The target, a DUF4365 domain-containing protein from Flavobacterium: MTNRNPNIKTEFQGVRFVQGVVQDNHSIFQNLSRENDQGNDCYIEFVRNGLATNYGIFVQIKSGDSYKDSLGYKFTADKAHLEYWNQGLNLTVGIVFDPEIKKAFWVDVTSYLTSRPDIFTQSYHTIRVDKANEFSEATFPAFIEYCFSFRQLFSSYEKFGRALEWFANIDNSSMDILDKVST

The starting binder, a nanobody: QVQLQESGGGLVQAGGSLRLSCAASGQTFSILMMGWFRQAPGKEREFVALIFRISGSAYYADSVQGRFTISRDNAETTVYLQMNSLKPEDTAVYYCAAQDVSRGTYGFSYHYWGQGTQVTVSS

The two are predicted to dock like this:
């Protein structure tokens, strides 16, 4: 008689569902090995207009009834995973798979963590996942566009932030000049 | 802060057309996408259309695909919804919404909402 952990079966169902969505939309799904316990289940590389884009995202998949309650879907992670994702430059997406209705829903973990620096004092944190964020074959094209638009805004924001930092460093150098004059 | 102001609602006969506008003002630099939602009496608010600010790519609910067109002006601060071949079931309050990436985007969630504009389609 085999002892099977039902959570393991449910986890494989979630990964297979996500893989199906990605491959049905002709993008590239890379299942990450268990030796890569950095908190990501897969890497999705986007194919856009029939062309590989060399742009992709990291994905963590949570599956099962423990990831929903009376308020809706939830994506729960420990502090170590939250810190790992917050230090990355790649977009990280959390996906919750509901095996009862065989649907998945997603959340932008990267943006959430940027907006919530307060949570890093907690051992665990729960991110609410809006059911409007369905992850499916039908919604995948909009999902790709979200990720590309995020990349475009992030790149522009980083360039602007670097320019402001450079101007601030010039201001610090000007303090040396002011010190010499004031003495 | 971003403020959204809808306009262009009204009464129209079935088969007619209407164009809604949504003007965004304030700090619009970090807006990733804008969209239209609607709420009929006794129903939940539902997605109608969205447009990504930078690319201009547009996506629609199945119920309006082929009849409605979302677009934006060249300054990317005003979004339009052209509604053609209107049906009585399109009767609702239409809301403009915007997502600001600097305020923590959680997917297709929206941070700013307009006051709404009534669209009534008579048979």
């Amino acid at each position: 008689m085999t002892n099977r952990n039902p959570n393991i079966k449910t986890e494989f169902q979630g990964v297979r569902f996500v893989q199906g969505v990605v491959q049905d939309n002709h993008s590239i799904f890379q299942n990450l090995s268990r030796e890569n316990d950095q908190g990501n289940d897969c890497y999705i590389e986007f194919v856009r207009n029939g062309l590989a884009t060399n742009y992709g995202i990291f994905v963590q998949i949570k599956s099962g009834d423990s990831y929903k309650d009376s308020l809706g879907y939830k994506f729960t992670a420990d502090k170590a995973h939250l810190e790992y994702w917050n230090q990355g430059l790649n977009l990280t997406v959390g996906i919750v798979f509901d095996p009862e209705i065989k649907k998945a829903f997603w959340v932008d973990v990267t943006s959430y963590l940027t907006s919530r620096p307060d949570i890093f004092t907690q051992s665990y944190h729960t991110i609410r996942v809006d059911k409007a964020n369905e992850f499916s074959e039908a919604t995948f094209p909009a999902f790709i566009e979200y990720c590309f638009s995020f990349r475009q805004l992030f790149s522009s924001y980083e360039k602007f932030g670097r320019a402001l930092e450079w101007f601030a460093n010039i201001d610090n150098s000007s303090m040396d000049i002011l010190d010499k004059v004031s003495t | 802060q971003v403020q959204l102001q809808e306009s262009g609602g009204g009464l129209v006969q079935a088969g007619g057309s209407l164009r809604l506008s949504c003007a965004a003002s304030g700090q619009t630099f970090s807006i990733l996408m804008m969209g239209w939602f609607r709420q009929a009496p006794g129903k939940e608010r539902e997605f109608v259309a969205l447009i990504f600010r930078i690319s201009g790519s547009a996506y629609y609910a199945d119920s309006v695909q082929g009849r409605f067109t979302i677009s934006r002006d060249n300054a990317e601060t005003t979004v339009y919804l052209q509604m053609n071949s209107l049906k009585p079931e399109d009767t609702a309050v239409y809301y403009c919404a915007a997502q600001d990436v600097s305020r923590g985007t959680y997917g297709f969630s929206y941070h700013y909402w307009g006051q709404g504009t009534q669209v009534t389609v008579s048979s």

The site is mostly helical, covering target P141 to Y157 and S111 to S115, with strand residues W106 to D108 and loop residue N133 alongside. The binder's CDR1 and CDR2 loops meet the longer stretch, while CDR3 reaches all these parts. Numbering is sequential along each chain, not an antibody scheme. All structures and binding effects here are computed, and none is measured in a laboratory.

Each mutant is compared with the incumbent, the best design so far. Swaps always refer to binder residues.

## Positions 106 and 109

Q: Does Y106N+S109E make this a weaker binder?

A: Not weaker, just about equivalent in the prediction, so the incumbent stays. In CDR3, Y106 packs against target Y112 and hydrogen-bonds to S115. Asparagine gives up both, but touches target V107 and bonds to the backbones of D108 and R128. Binder S109 only grazes target N133, and E109 finds no steady partner. Binder V101 also leaves target F150 and L153. Gains and losses may cancel.

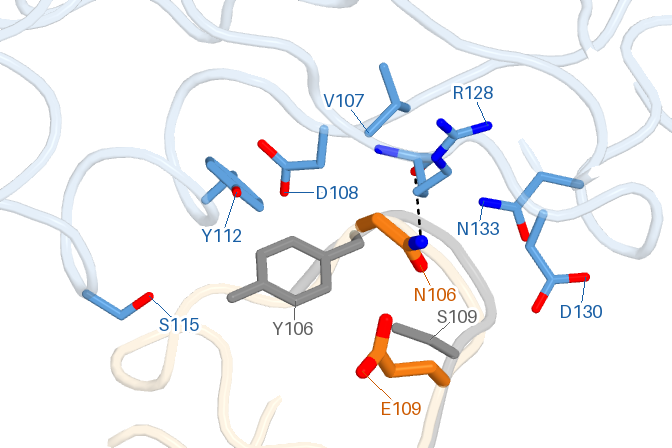
Y106N+S109E near target V107, D108, Y112, S115, R128 and N133, with old side chains gray, new ones orange and target residues blue. Only one of the repeated predictions is pictured each time, with dashes for its possible hydrogen bonds; the text follows the consensus of the predictions, so the two can differ.

## Position 59

Q: Does Y59F tend to improve or spoil binding?

A: It is predicted to improve it, and the mutant becomes the incumbent. This CDR2 ring rests on target P141, A142 and E145 either way, and removing its hydroxyl costs a hydrogen bond to the P141 backbone. Perhaps that bond does not repay the cost of taking the hydroxyl out of water.

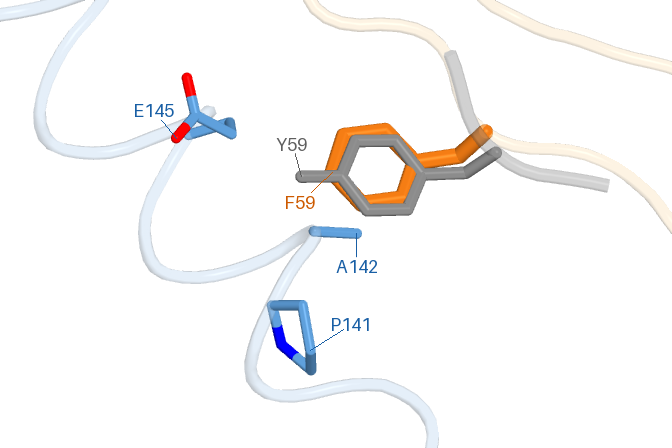
Y59F beside target P141, A142 and E145.

## Positions 32 and 107

Q: I'm planning to introduce L32I+G107H. What happens to binding?

A: Predicted binding decreases, and the pair is dropped. L32 in CDR1 nestles against target Y146, S149 and F150, while G107 in CDR3 lies just within reach of target W106, D108, N133 and Y146. The mutant cannot be placed reliably. Isoleucine branches closer to the backbone and histidine adds a whole ring, so either could spoil the fit.

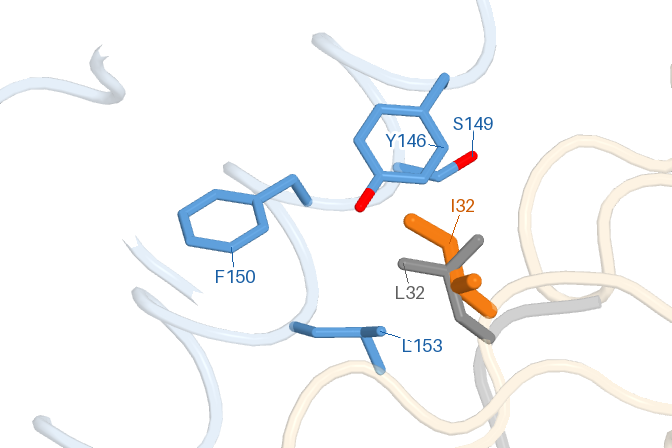
L32I beside target Y146, S149, F150 and L153.

## Positions 54 and 55

Q: What's I54L+S55Y likely to do to binding?

A: Enhance it, by the prediction, and both CDR2 swaps are kept. Leucine touches target Q152 and L153, as isoleucine does. Tyrosine trades serine's hydrogen bond to target E145 for packing against F148, S149 and Q152. Binder S102 also gains contact with target Y157, and binder T105 with target Y146. Broader coverage of the helix is a plausible reason, though neither swap is tested alone.

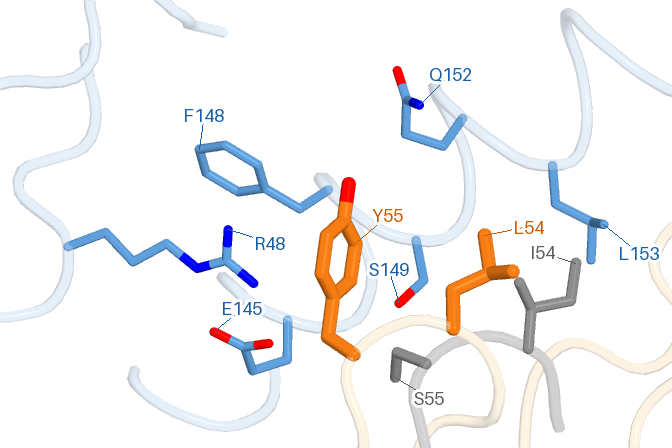
I54L+S55Y among target E145, F148, S149, Q152 and L153.

## Position 108

Q: Tell me whether F108Y affects binding.

A: It doesn't appear to in the prediction, and the incumbent stands. F108 in CDR3 packs against target W106, A142 and Y146. Tyrosine keeps W106, exchanges the other two for N133, and hydrogen-bonds to the target's F143 backbone. Both hold a backbone bond to target N133. It looks like an even trade.

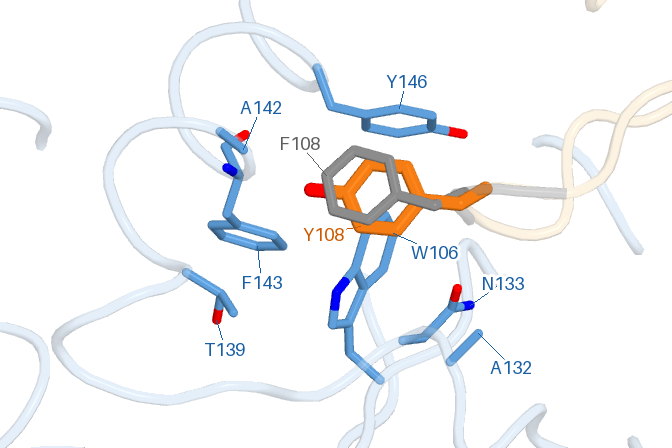
F108Y among target W106, N133, A142, F143 and Y146.

## Positions 29 and 108

Q: Might F29S+F108Y weaken binding?

A: Predicted binding is in fact stronger, and this mutant takes over. In CDR1, F29 lies against target Y157, whereas serine merely brushes L153. Binder Y108 again meets target W106 and N133, now without the F143 bond. Since F108Y alone changes little, the gain probably comes from F29S or from the pairing. The contacts don't explain why losing a ring would help.

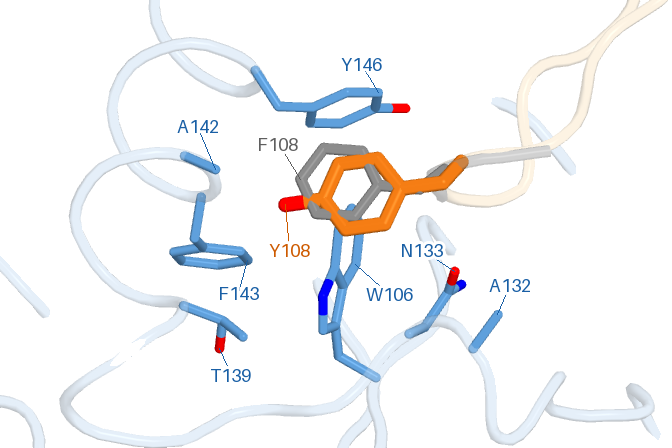
F108Y beside target W106, N133, A142 and Y146.

## Position 105

Q: Would T105K improve binding or spoil it?

A: It spoils predicted binding badly and is discarded. T105 in CDR3 hydrogen-bonds to target S111 and Y146, packs against Y146, and adds a backbone bond to S111. With lysine, no dependable binding arrangement emerges. A long, charged chain probably cannot replace a short hydroxyl that links two helices, even with the target's acidic D108 nearby.

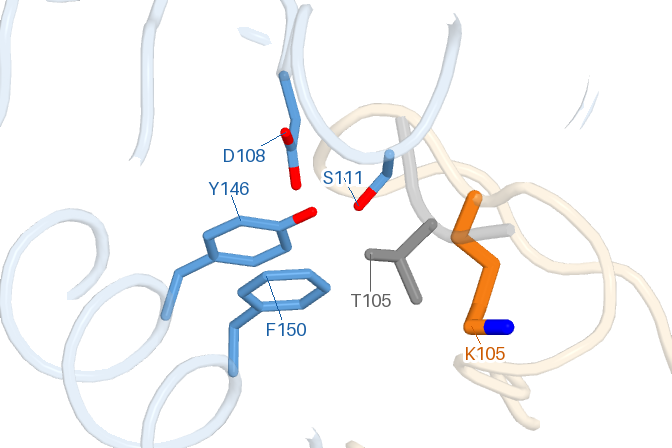
T105K near target D108, S111, Y146 and F150.

## Position 32

Q: If I introduce L32F, what happens to binding?

A: Predicted binding falls sharply, so leucine stays. It fits among target Y146, S149, F150 and L153, while the phenylalanine mutant has no trustworthy placement. Both side chains are hydrophobic, which suggests that size and shape matter here.

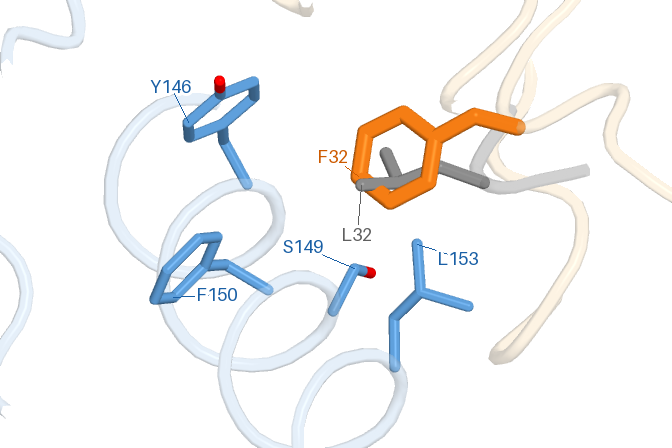
L32F among target Y146, S149, F150 and L153.

## Position 104

Q: What is G104S likely to do?

A: It is expected to diminish binding greatly, and is not kept. G104 in CDR3 only skims target S111 and S115. Serine gains a hydrogen bond to S115, but neighbouring binder T105 loses its packing against target Y146. Glycine may allow a loop shape that seats T105, which could be worth more than the added bond.

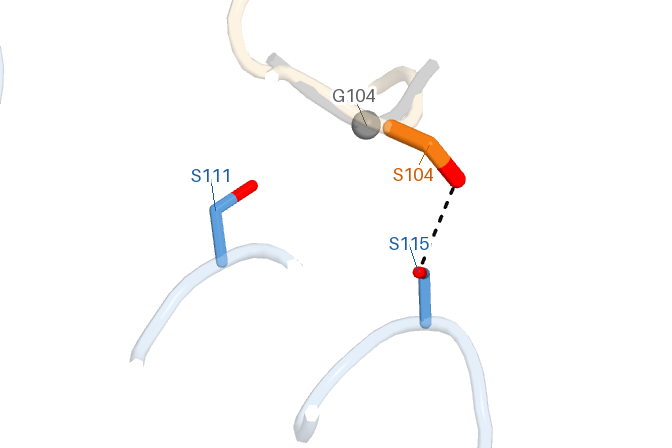
G104S beside target S111 and S115.

## Positions 55 and 105

Q: Does Y55D+T105N affect how the binder holds the target?

A: It seems to: modelled binding weakens severely, and the incumbent remains. Binder Y55 covers target R48, F148 and S149, and binder T105 bridges target S111 and Y146. The mutant's position is too uncertain to read new contacts. Aspartate removes a ring and brings negative charge near target E145, while asparagine changes the hydrogen-bonding geometry. Either could be responsible.

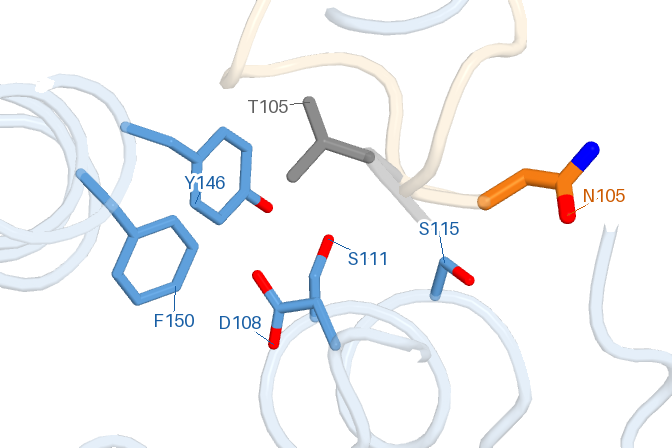
T105N, laid onto the earlier design's pose, near target D108, S111 and Y146.

## Position 107

Q: I was wondering whether G107V makes a weaker binder.

A: Yes, a far weaker one in the prediction, so glycine is retained. G107 makes only glancing contact with target W106, D108, N133 and Y146, yet valine leaves no convincing complex. As with the earlier mutant carrying histidine here, there may be no room for a side chain, or the loop may need glycine's flexibility.

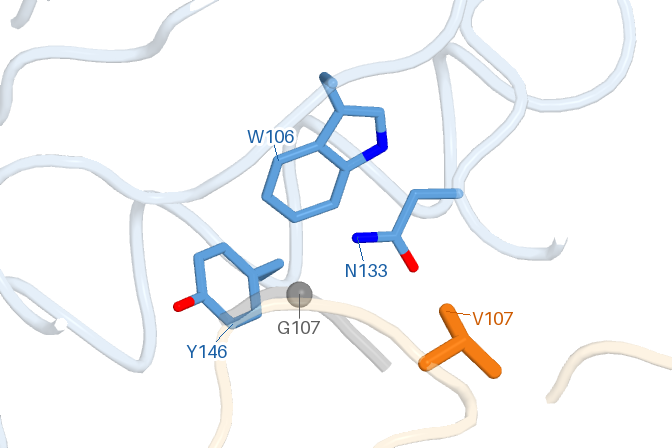
G107V, laid onto the earlier design's pose, beside target W106, N133 and Y146.

## Positions 32 and 106

Q: Could you let me know whether L32F+Y106N helps or harms binding?

A: It is predicted to harm it greatly, and neither swap goes forward. The mutant replaces the leucine against target Y146 and F150 and the tyrosine against target Y112 and S115, and it cannot be positioned with confidence. L32F alone causes a similarly large drop, so this says little about Y106N beyond its failure to compensate.

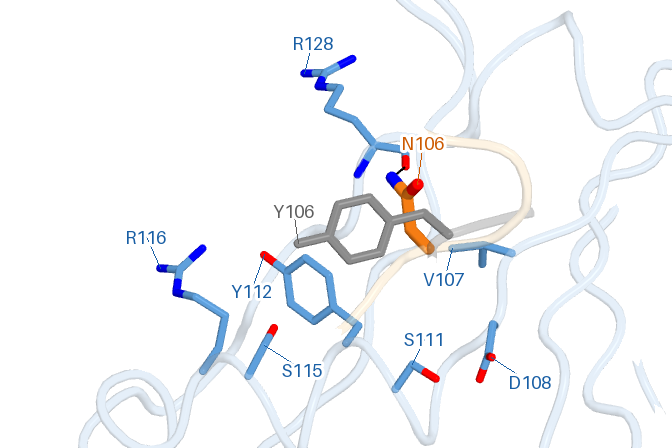
Y106N near target V107, D108, Y112, S115 and R128.

## Position 30

Q: Suppose I introduce S30L. What happens to binding?

A: Predicted binding increases, making this the new incumbent. S30 in CDR1 scarcely reaches target L153, whereas leucine packs against Y157, the ring that binder F29 touches in earlier designs. Binder Y106 also gains a backbone-to-backbone hydrogen bond with target D108. Hydrophobic cover at this end of the helix probably helps.

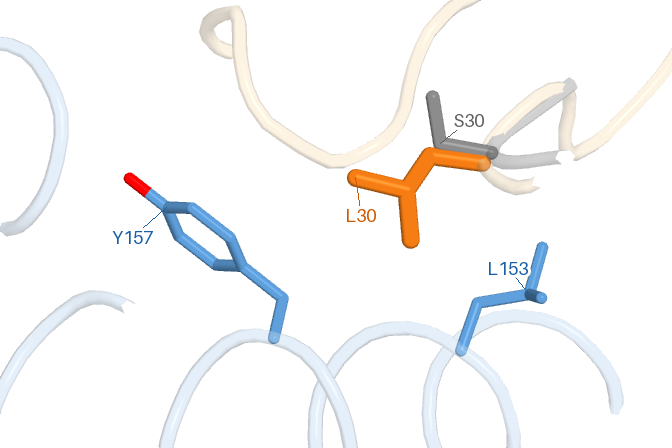
S30L beside target L153 and Y157.

## Positions 52 and 59

Q: What's the likely effect of F52R+F59Y?

A: A steep drop in computed binding, so both phenylalanines stay. F52 in CDR2 packs against target E145 and Y146, and F59 against target P141, A142 and E145. No credible complex results. Arginine might seem a natural partner for glutamate, but it puts a charge where a ring fits. It is the likelier cause, since the starting design accommodates Y59, though it is not tested alone.

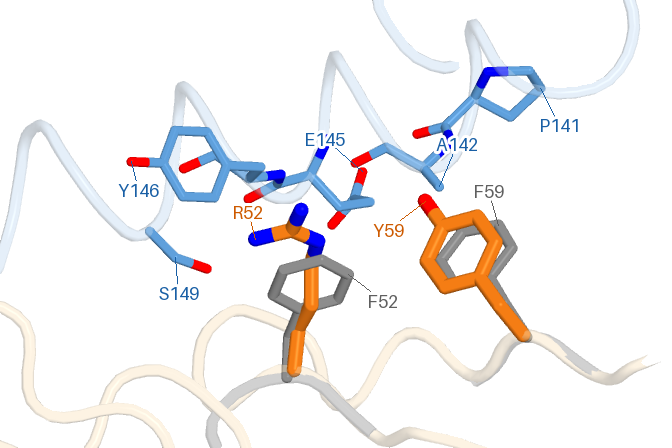
F52R+F59Y, laid onto the earlier design's pose, near target P141, A142, E145 and Y146.

## Position 54

Q: Tell me whether L54H changes binding.

A: It seems to: predicted binding weakens greatly, and leucine is kept. Histidine still touches target Q152 and L153, while binder Y55 gains target Q152 and binder Y108 bonds to the target's F143 backbone. However, binder V101, S102 and T105 lose their packing against target F154, Y157 and Y146, respectively. The polar ring may suit L153 poorly and shift the binder enough to loosen CDR3.

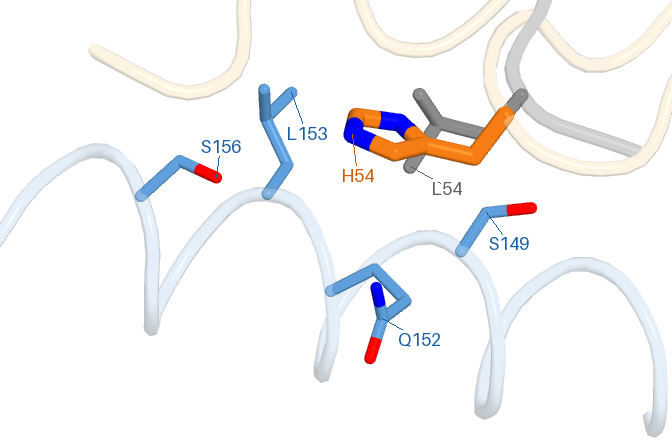
L54H near target S149, Q152, L153 and S156.

## The resulting design

The best design carries F29S+S30L+I54L+S55Y+Y59F+F108Y. It is predicted to bind far better than the start, with a confidently modelled interface.

Its sequence: QVQLQESGGGLVQAGGSLRLSCAASGQTSLILMMGWFRQAPGKEREFVALIFRLYGSAFYADSVQGRFTISRDNAETTVYLQMNSLKPEDTAVYYCAAQDVSRGTYGYSYHYWGQGTQVTVSS

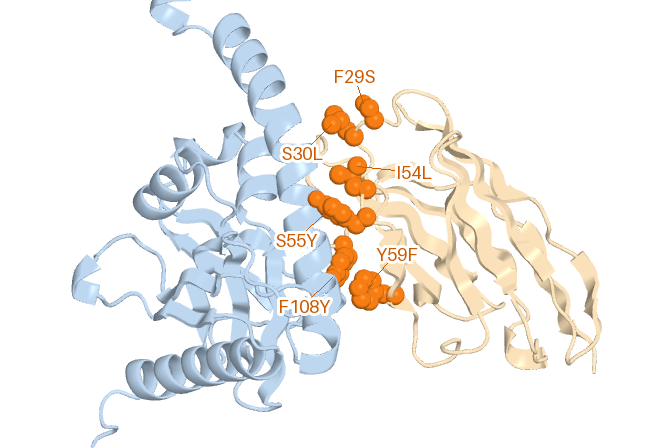
The final complex, with the target pale blue, the binder pale orange and side chains that differ from the start as orange spheres.

## What this target wants

The predictions favor hydrophobic cover along the target's P141 to Y157 stretch. On the binder, that means leucine at 30 and 32, an aliphatic side chain at 54, phenylalanine at 52 and 59, and tyrosine at 55, with V101 against target F150, L153 and F154.

In CDR3 they favor T105 bridging target S111 and Y146, with glycine at 104 and 107. Binder position 108 takes either phenylalanine or tyrosine against target W106. Binder Y106 supplies packing and backbone bonds, though asparagine is tolerated there in one pairing.

They disfavor a ring at 32, histidine at 54, lysine at 105, and side chains in place of those glycines. Charges at 52 and 55 are suspect, but appear only in paired swaps. An added hydrogen bond is no guarantee of better predicted binding, especially when packing is lost elsewhere.